Edits to a minibinder against an HrpB1 family protein

The starting design was a 64-residue minibinder with three helices, the first lying along a largely helical surface of the target, an HrpB1 family type III secretion system apparatus protein from Burkholderiaceae. Every structure and every effect on binding described here was computed by a prediction model, and none was measured.

Target sequence: MSTNQPGRSGTASLVKALVEAIESDRLDEARTLLAQLYEINPAAREVLVFPTIIAIRSGQALDALRHINSLPEGRCDELKALCLYAIGDPTWHRYAEEKADDPNPLVREAMLQLLGRSSAEQTSTASI

Starting design: MKKTFWERLSEREKKVFEDFFSLFLVFLAKQVKKMSKKERKEFLKDFKENLGDKYYNELISFLN

Co-folded model of the target and the binder:
């Protein structure tokens, strides 16, 4: 067979292992697994979720932010918000508020959660 | 005793990370839509076995 095919066999097992490594702070293993994922599924490089999370966990959120800033304008601004949040830089609020109206409902929900606005915080008020 | 990354997250932060993982699942769903019928069946079976029913059902929901 001569055709290249995205989503090749092994993607799911690598994603499982990658998530488990990230959750357990096995960050060197996570980097190795991410590289393996990119080998079998090069298109996965288009989604920066995993490399950004790994960088944040590695104390390299500024490096992740620099990489995202090198992308075409406006791309992955929700991940900029996450990087700035992890650093403790208050400008994360601005990026999160701008993306809270994003047409992608997953981006909207993530940004509203980060802002603390996603739950029904109003309660039935009896009296003080 | 040292807590893992996931154990250190607040509930709000866990939801944020889950939403970012769902964005990755949308990407995978786009790849699945481009697969042949045979490839799709094999991929989805493998995905369910590895990532479980919750994420499998979520991936399916993105296929429309």
């Amino acid at each position: 067979m001569s055709t290249n095919q995205p989503g090749r066999s092994g993607t799911a097992s690598l994603v499982k292992a990658l998530v488990e490594a990230i959750e357990s702070d096995r960050l060197d293993e996570a980097r190795t697994l991410l590289a393996q994922l990119y080998e079998i599924n090069p298109a996965a490089r288009e989604v920066l979720v995993f490399p950004t999370i790994i960088a944040i966990r590695s104390g390299q959120a500024l490096d992740a932010l620099r990489h995202i800033n090198s992308l075409p304008e406006g791309r992955c601004d929700e991940l900029k918000a996450l990087c700035l949040y992890a650093i403790g830089d208050p400008t994360w609020h601005r990026y999160a508020e701008e993306k809270a109206d994003d047409p992608n409902p997953l981006v909207r929900e993530a940004m509203l959660q980060l802002l603390g606005r996603s739950s029904a915080e109003q309660t039935s008020t009896a009296s003080i | 005793m040292k807590k893992t990354f996931w154990e250190r997250l607040s509930e709000r932060e866990k939801k944020v990370f889950e939403d970012f993982f769902s964005l990755f699942l949308v990407f995978l769903a786009k790849q699945v839509k481009k697969m042949s019928k045979k490839e799709r069946k094999e991929f989805l079976k493998d995905f369910k076995e590895n990532l479980g029913d919750k994420y499998y059902n979520e991936l399916i929901s993105f296929l429309n």

On the binder's first helix, F17, F20, F21, F24 and F27 met a mostly nonpolar stretch around target V15, V47, V49, F50, I53 and L82. The N-terminal loop lay against target I22 to D25 and R57, and the second helix against target T11 to K16. Target residues are labelled as such throughout, and all others belong to the binder. Each candidate was made from and compared with the template, meaning the best design up to that point.

The first candidate combined F20V and E39T. F20 had packed against target V49, E78, L79, L82 and M111, while E39 only grazed target Q5. Predicted binding was reduced. V20 reached just target V49 and L82, and T39 had no stable partner. The small, branched valine probably could not fill the space the ring had occupied.

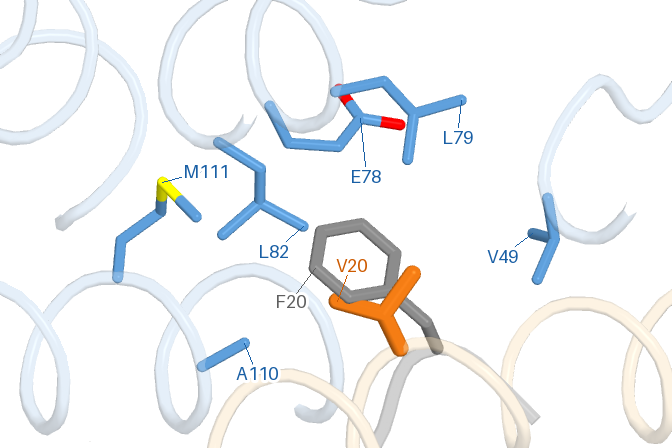
F20V beside target V49, E78, L79, L82 and M111, with the old side chain gray, the new one orange and target residues blue, as in all the close-ups. These views use one predicted model apiece and draw its polar contacts as dashes; the text goes by what most predictions agree on, which may be fewer bonds.

Next came R12F with F43Q. R12 had hydrogen-bonded to target Y85 and the backbone of target Q113, and F43 had rested on target T11. The pair was predicted to weaken binding. F12 merely brushed target Q113, while Q43 hydrogen-bonded to the backbone of target R8. Phenylalanine cannot donate arginine's side-chain hydrogen bonds, which may have been part of the cost.

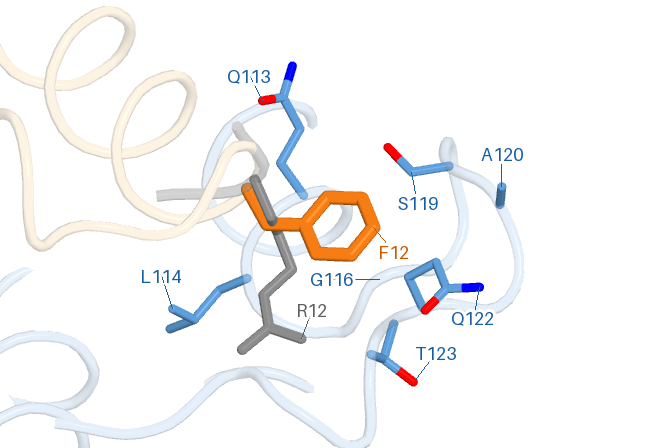
R12F near target Q113, L114 and G116.

F5W and L23M changed the loop and the first helix together. F5 had lain against target I22, E23 and R57, and L23 against target L106 and V107. This candidate scored above the template and replaced it. W5 stayed on target I22 and R57, and M23 kept leucine's partners while also reaching target E78. A broader ring beside the arginine or methionine's longer, flexible chain could each have helped.

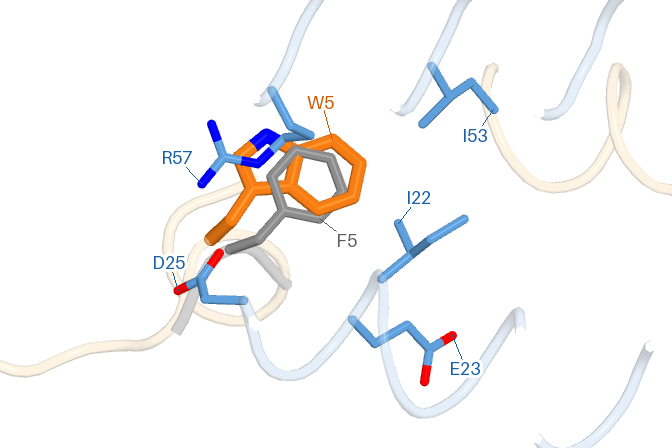
F5W among target I22, E23, D25, I53 and R57.

F17V and F62Y altered rings that had packed on target I53 and L82 (F17) and target L106 (F62). Predicted binding was essentially unchanged, and the template was kept. V17 only skimmed target I53, as Y62 did target L106. F21 picked up contact with target I53, so a neighbour may have compensated for the smaller residue.

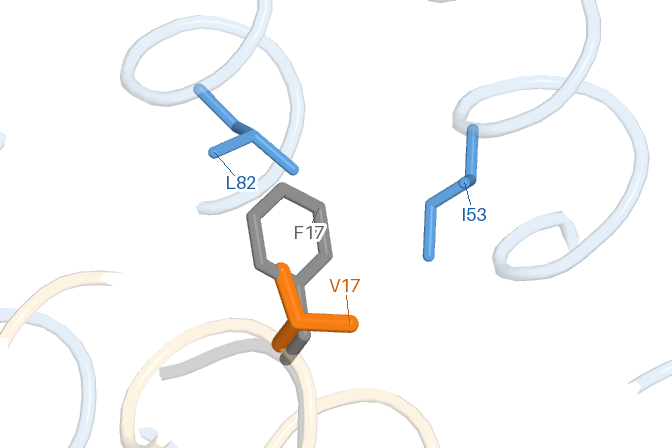
F17V with target I53 and L82.

On the second helix, D46I was paired with N50L. D46 had been at the fringe of target A12, and N50 had sat against target A12 and S13. The candidate scored below the template. I46 met target S9 and L50 added target K16, while W5 and R12 lost hydrogen bonds to target D25 and L114, respectively. The added nonpolar contact may have been worth little on this rather polar patch.

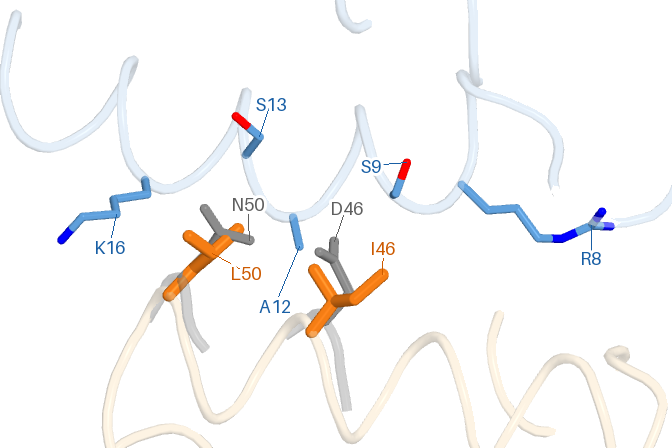
N50L and D46I facing target S9, A12, S13 and K16.

F17Y added a hydroxyl to the ring lying on target I53 and L82, and L28T replaced a leucine in marginal contact with target T11 and N41. Together they were predicted to weaken binding. Y17 kept the same partners, and T28 made no lasting contact. A hydroxyl in nonpolar surroundings may have been unfavorable, or threonine may have suited the helix less well than leucine.

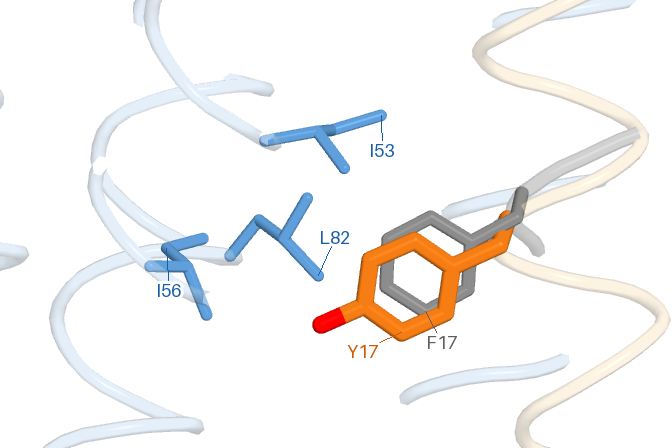
F17Y next to target I53, I56 and L82.

W5N and F27K exchanged aromatic residues for polar ones. W5 had packed on target I22 and R57, and F27 on target A43, A44 and V47. Predicted binding was sharply reduced. N5 hydrogen-bonded to the backbone of target R57 but left target I22. K27 formed a salt bridge with target E46 but left both alanines. The new polar interactions apparently did not repay the lost ring packing.

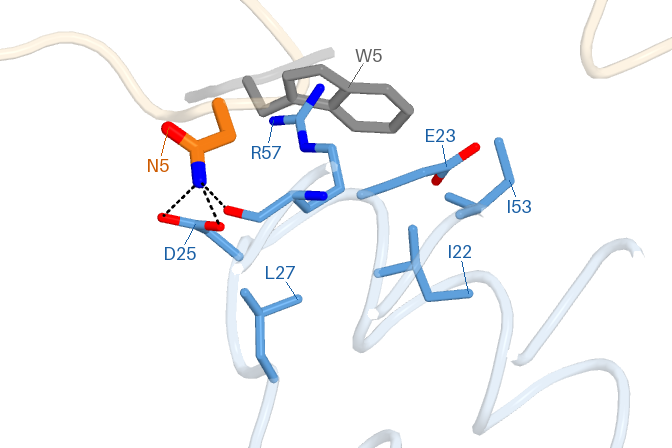
W5N with target I22, E23, D25 and R57.

In the loop, T4R and W6A replaced residues that had touched target S24 and E23, respectively. This candidate scored below the template. Neither R4 nor A6 held a stable contact, and the unedited W5 came away from target I22, D25 and R57. The loop seemed to attach as a unit, with each residue helping to position the others.

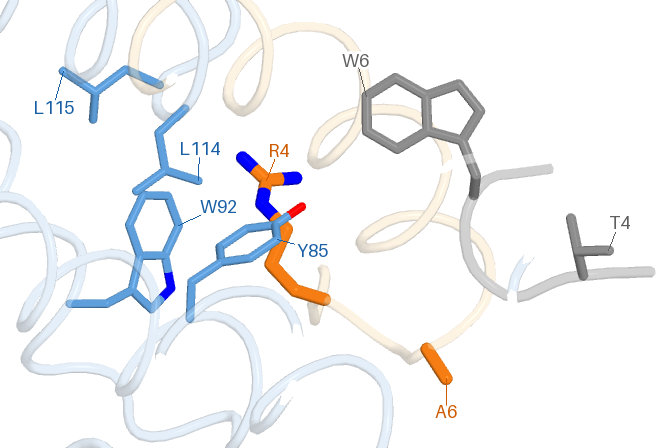
T4R and W6A with target Y85, W92, L114 and L115, the old binder overlaid on the new pose.

Another candidate carried W6F and F24L. W6 had lain against target E23, and F24 among target V15, V47 and F50. It was predicted to weaken binding considerably. The binder shifted on the target, F6 found no consistent partner, and L24 retained only target F50. Both replacements were still hydrophobic, suggesting that size and shape mattered at one or both sites.

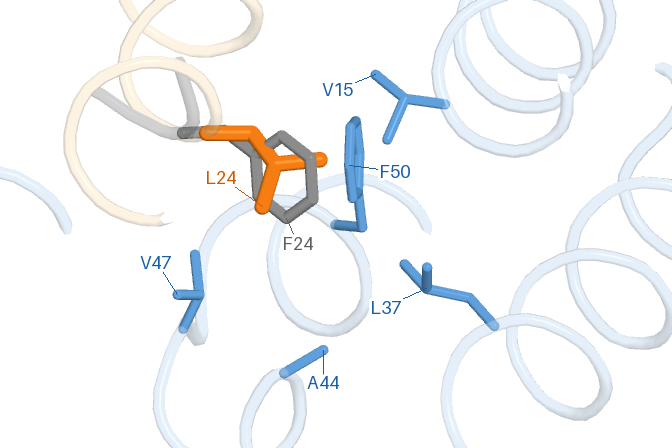
F24L among target V15, L37, A44, V47 and F50.

W5E and N50D introduced acids where W5 had packed on target I22 and R57 and N50 on target A12 and S13. Predicted binding was reduced. D50 gained contact with target K16 and a hydrogen bond to the backbone of target S13, but E5 engaged nothing steadily, not even the oppositely charged target R57. Position 5 probably needed a broad packing surface more than a complementary charge.

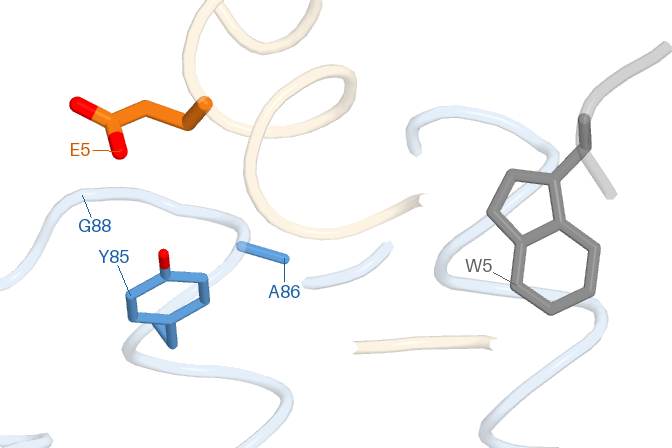
W5E with target Y85, A86 and G88, the old binder overlaid on the new pose.

V16I and V26E both fell on the first helix, where V16 had packed against target Q113 and L114 and V26 had just reached target L106. Predicted binding was improved, and this candidate became the template, retaining W5 and M23. I16 kept the same partners with a slightly larger side chain. E26 packed on target L106 and hydrogen-bonded to target N104. Elsewhere, K15 gained contact with target E109, while E13 left target Y85. A snugger fit at 16, the new polar contact at 26, or both could explain the gain.

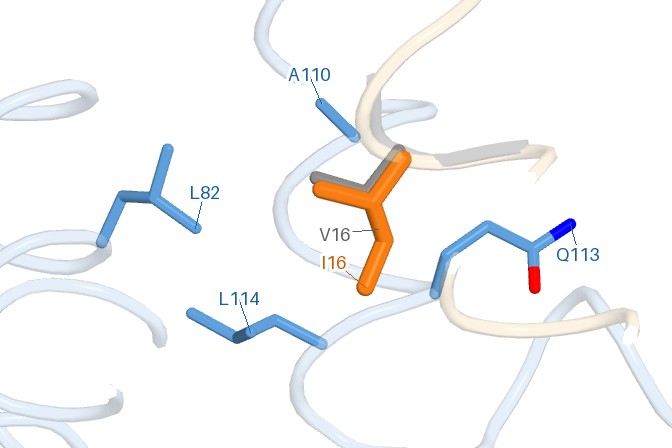
V16I beside target L82, A110, Q113 and L114.

E7G and L63V changed residues that had no persistent contact with the target. The candidate scored below the template. G7 and V63 were likewise unengaged, so direct contacts did not explain the result. W5 did lose its backbone hydrogen bond with target E23, possibly because glycine loosened the loop.

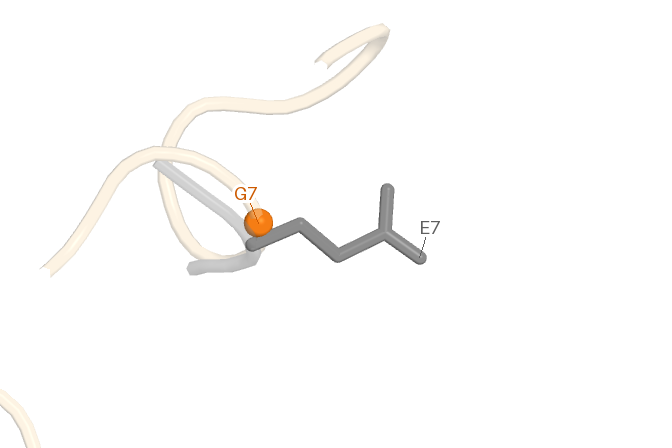
E7G, with no target residue near enough to be drawn.

T4Y and W6K returned to the loop, where T4 had rested on target S24 and W6 had packed on target E23 and hydrogen-bonded with it, backbone to backbone. Predicted binding was greatly reduced. Y4 only grazed target Y85, and K6 target D25 and R57, while W5 lost target I22 and E23. As with T4R and W6A, the loop appeared to have slipped out of place.

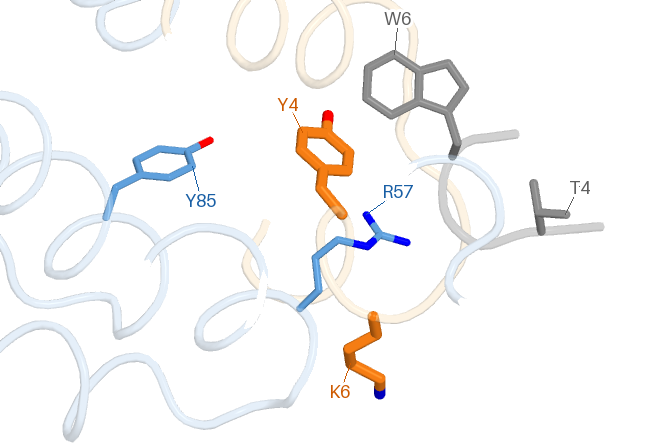
W6K and T4Y with target R57 and Y85, the old binder overlaid on the new pose.

F20I was combined with F43Y. In the template, F20 had contacted target V49, E78, L79 and L82, and F43 target T11. This candidate scored far below the template. I20 packed on target V49, I53 and L79 but missed target E78 and L82, and Y43 made only glancing contact with target T11 and N41. Like valine, isoleucine may have been a poor substitute for a flat ring, though the hydroxyl at 43 could also have contributed.

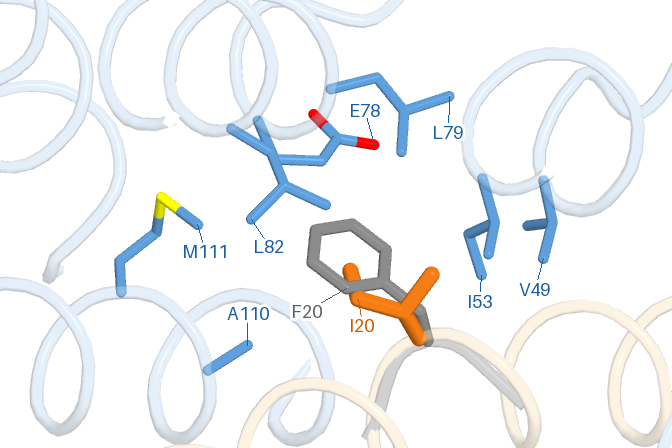
F20I among target V49, I53, E78, L79 and L82.

R12N shortened the residue that had hydrogen-bonded to target Y85 and the backbone of target Q113 and L114, while F24W enlarged the ring among target V15, V47 and F50. The pair was predicted to weaken binding markedly. N12 hardly reached target Q113, W24 kept phenylalanine's partners, and K15 lost its salt bridge with target E109. Asparagine was probably too short to make arginine's hydrogen bonds, and tryptophan may also have crowded its site.

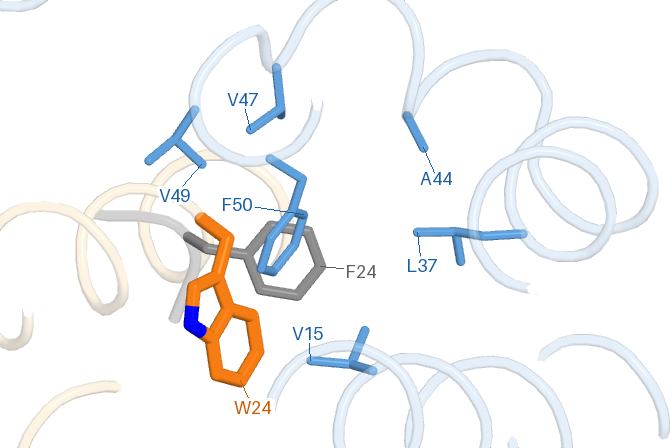
F24W with target V15, L37, V47, V49 and F50.

E39L and D46Y removed acids from the second helix. E39 had had no regular partner, and D46 had only skirted target S9 and A12. Predicted binding was much reduced. L39 brushed target T3 and Y46 hydrogen-bonded to target S13, while W5 and W6 both lost their backbone hydrogen bonds with target E23. The local contacts did not account for so large a change.

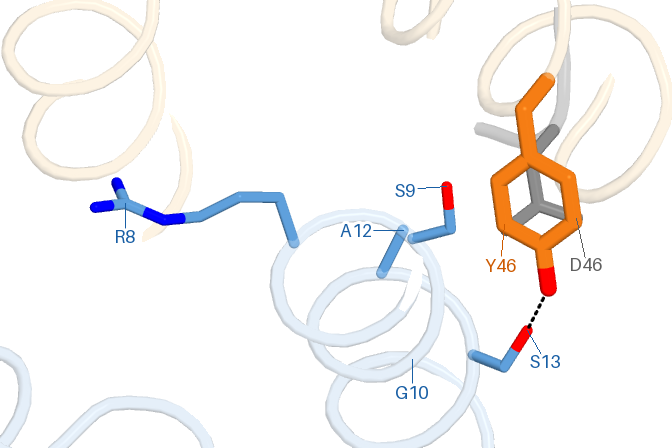
D46Y near target R8, S9, A12 and S13.

F24A and N50G cut back side chains that had packed on target V15, V47 and F50 (F24) and target A12 and S13 (N50). The candidate scored far below the template. The binder moved, with A24 touching only target F50, G50 lying loosely by target K16 and E20, and the loop losing target I22 and S24. A shift had also accompanied F24L, so the ring at 24 probably helped seat the helix. Glycine may additionally have destabilized the second helix.

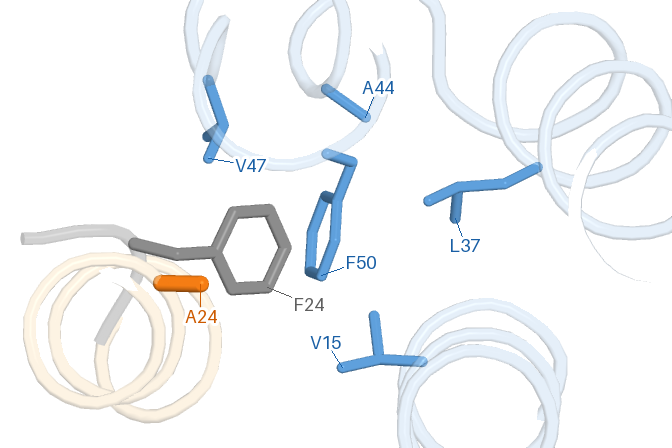
F24A with target V15, L37, A44, V47 and F50.

The best design overall was the template carrying F5W, L23M, V16I and V26E. It scored far above the starting design, and its interface was predicted with confidence.

Final design: MKKTWWERLSEREKKIFEDFFSMFLEFLAKQVKKMSKKERKEFLKDFKENLGDKYYNELISFLN

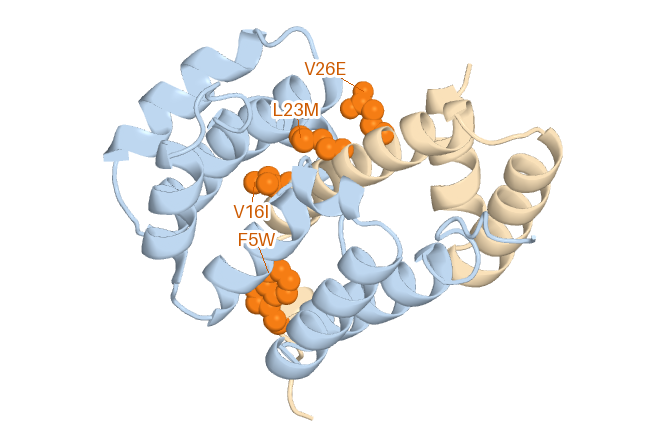
The whole final complex, with the target pale blue, the binder pale orange and the side chains that differ from the start as orange spheres.

Because edits always came in pairs, the preferences at single positions remained inferences. The predictions favored a first helix presenting phenylalanines to the target's nonpolar surface: F20 toward target V49, L79 and L82, F24 toward target V15, V47 and F50, and F27 toward target A43, A44 and V47. The unedited F21 lay in the same surface, while position 17 appeared to tolerate valine. Around this core, they favored a long hydrogen-bond donor at 12 for target Y85, Q113 and L114, isoleucine at 16 against target Q113 and L114, methionine at 23 against target L106 and V107, and glutamate at 26 within reach of target N104. In the loop, they favored T4, W5 and W6 together, with a large ring between target I22 and R57 and the backbone paired with target E23.

The predictions argued against replacing F20 or F24, even with other hydrophobic residues, against polar side chains at 5 or 27, and against giving up R12 or introducing glycine at 7 or 50. Every candidate that altered the second helix at 39, 43, 46 or 50 also scored below its template, even when it gained a hydrogen bond. The best-scoring design kept the aromatic core and the loop in place and extended contact modestly around them.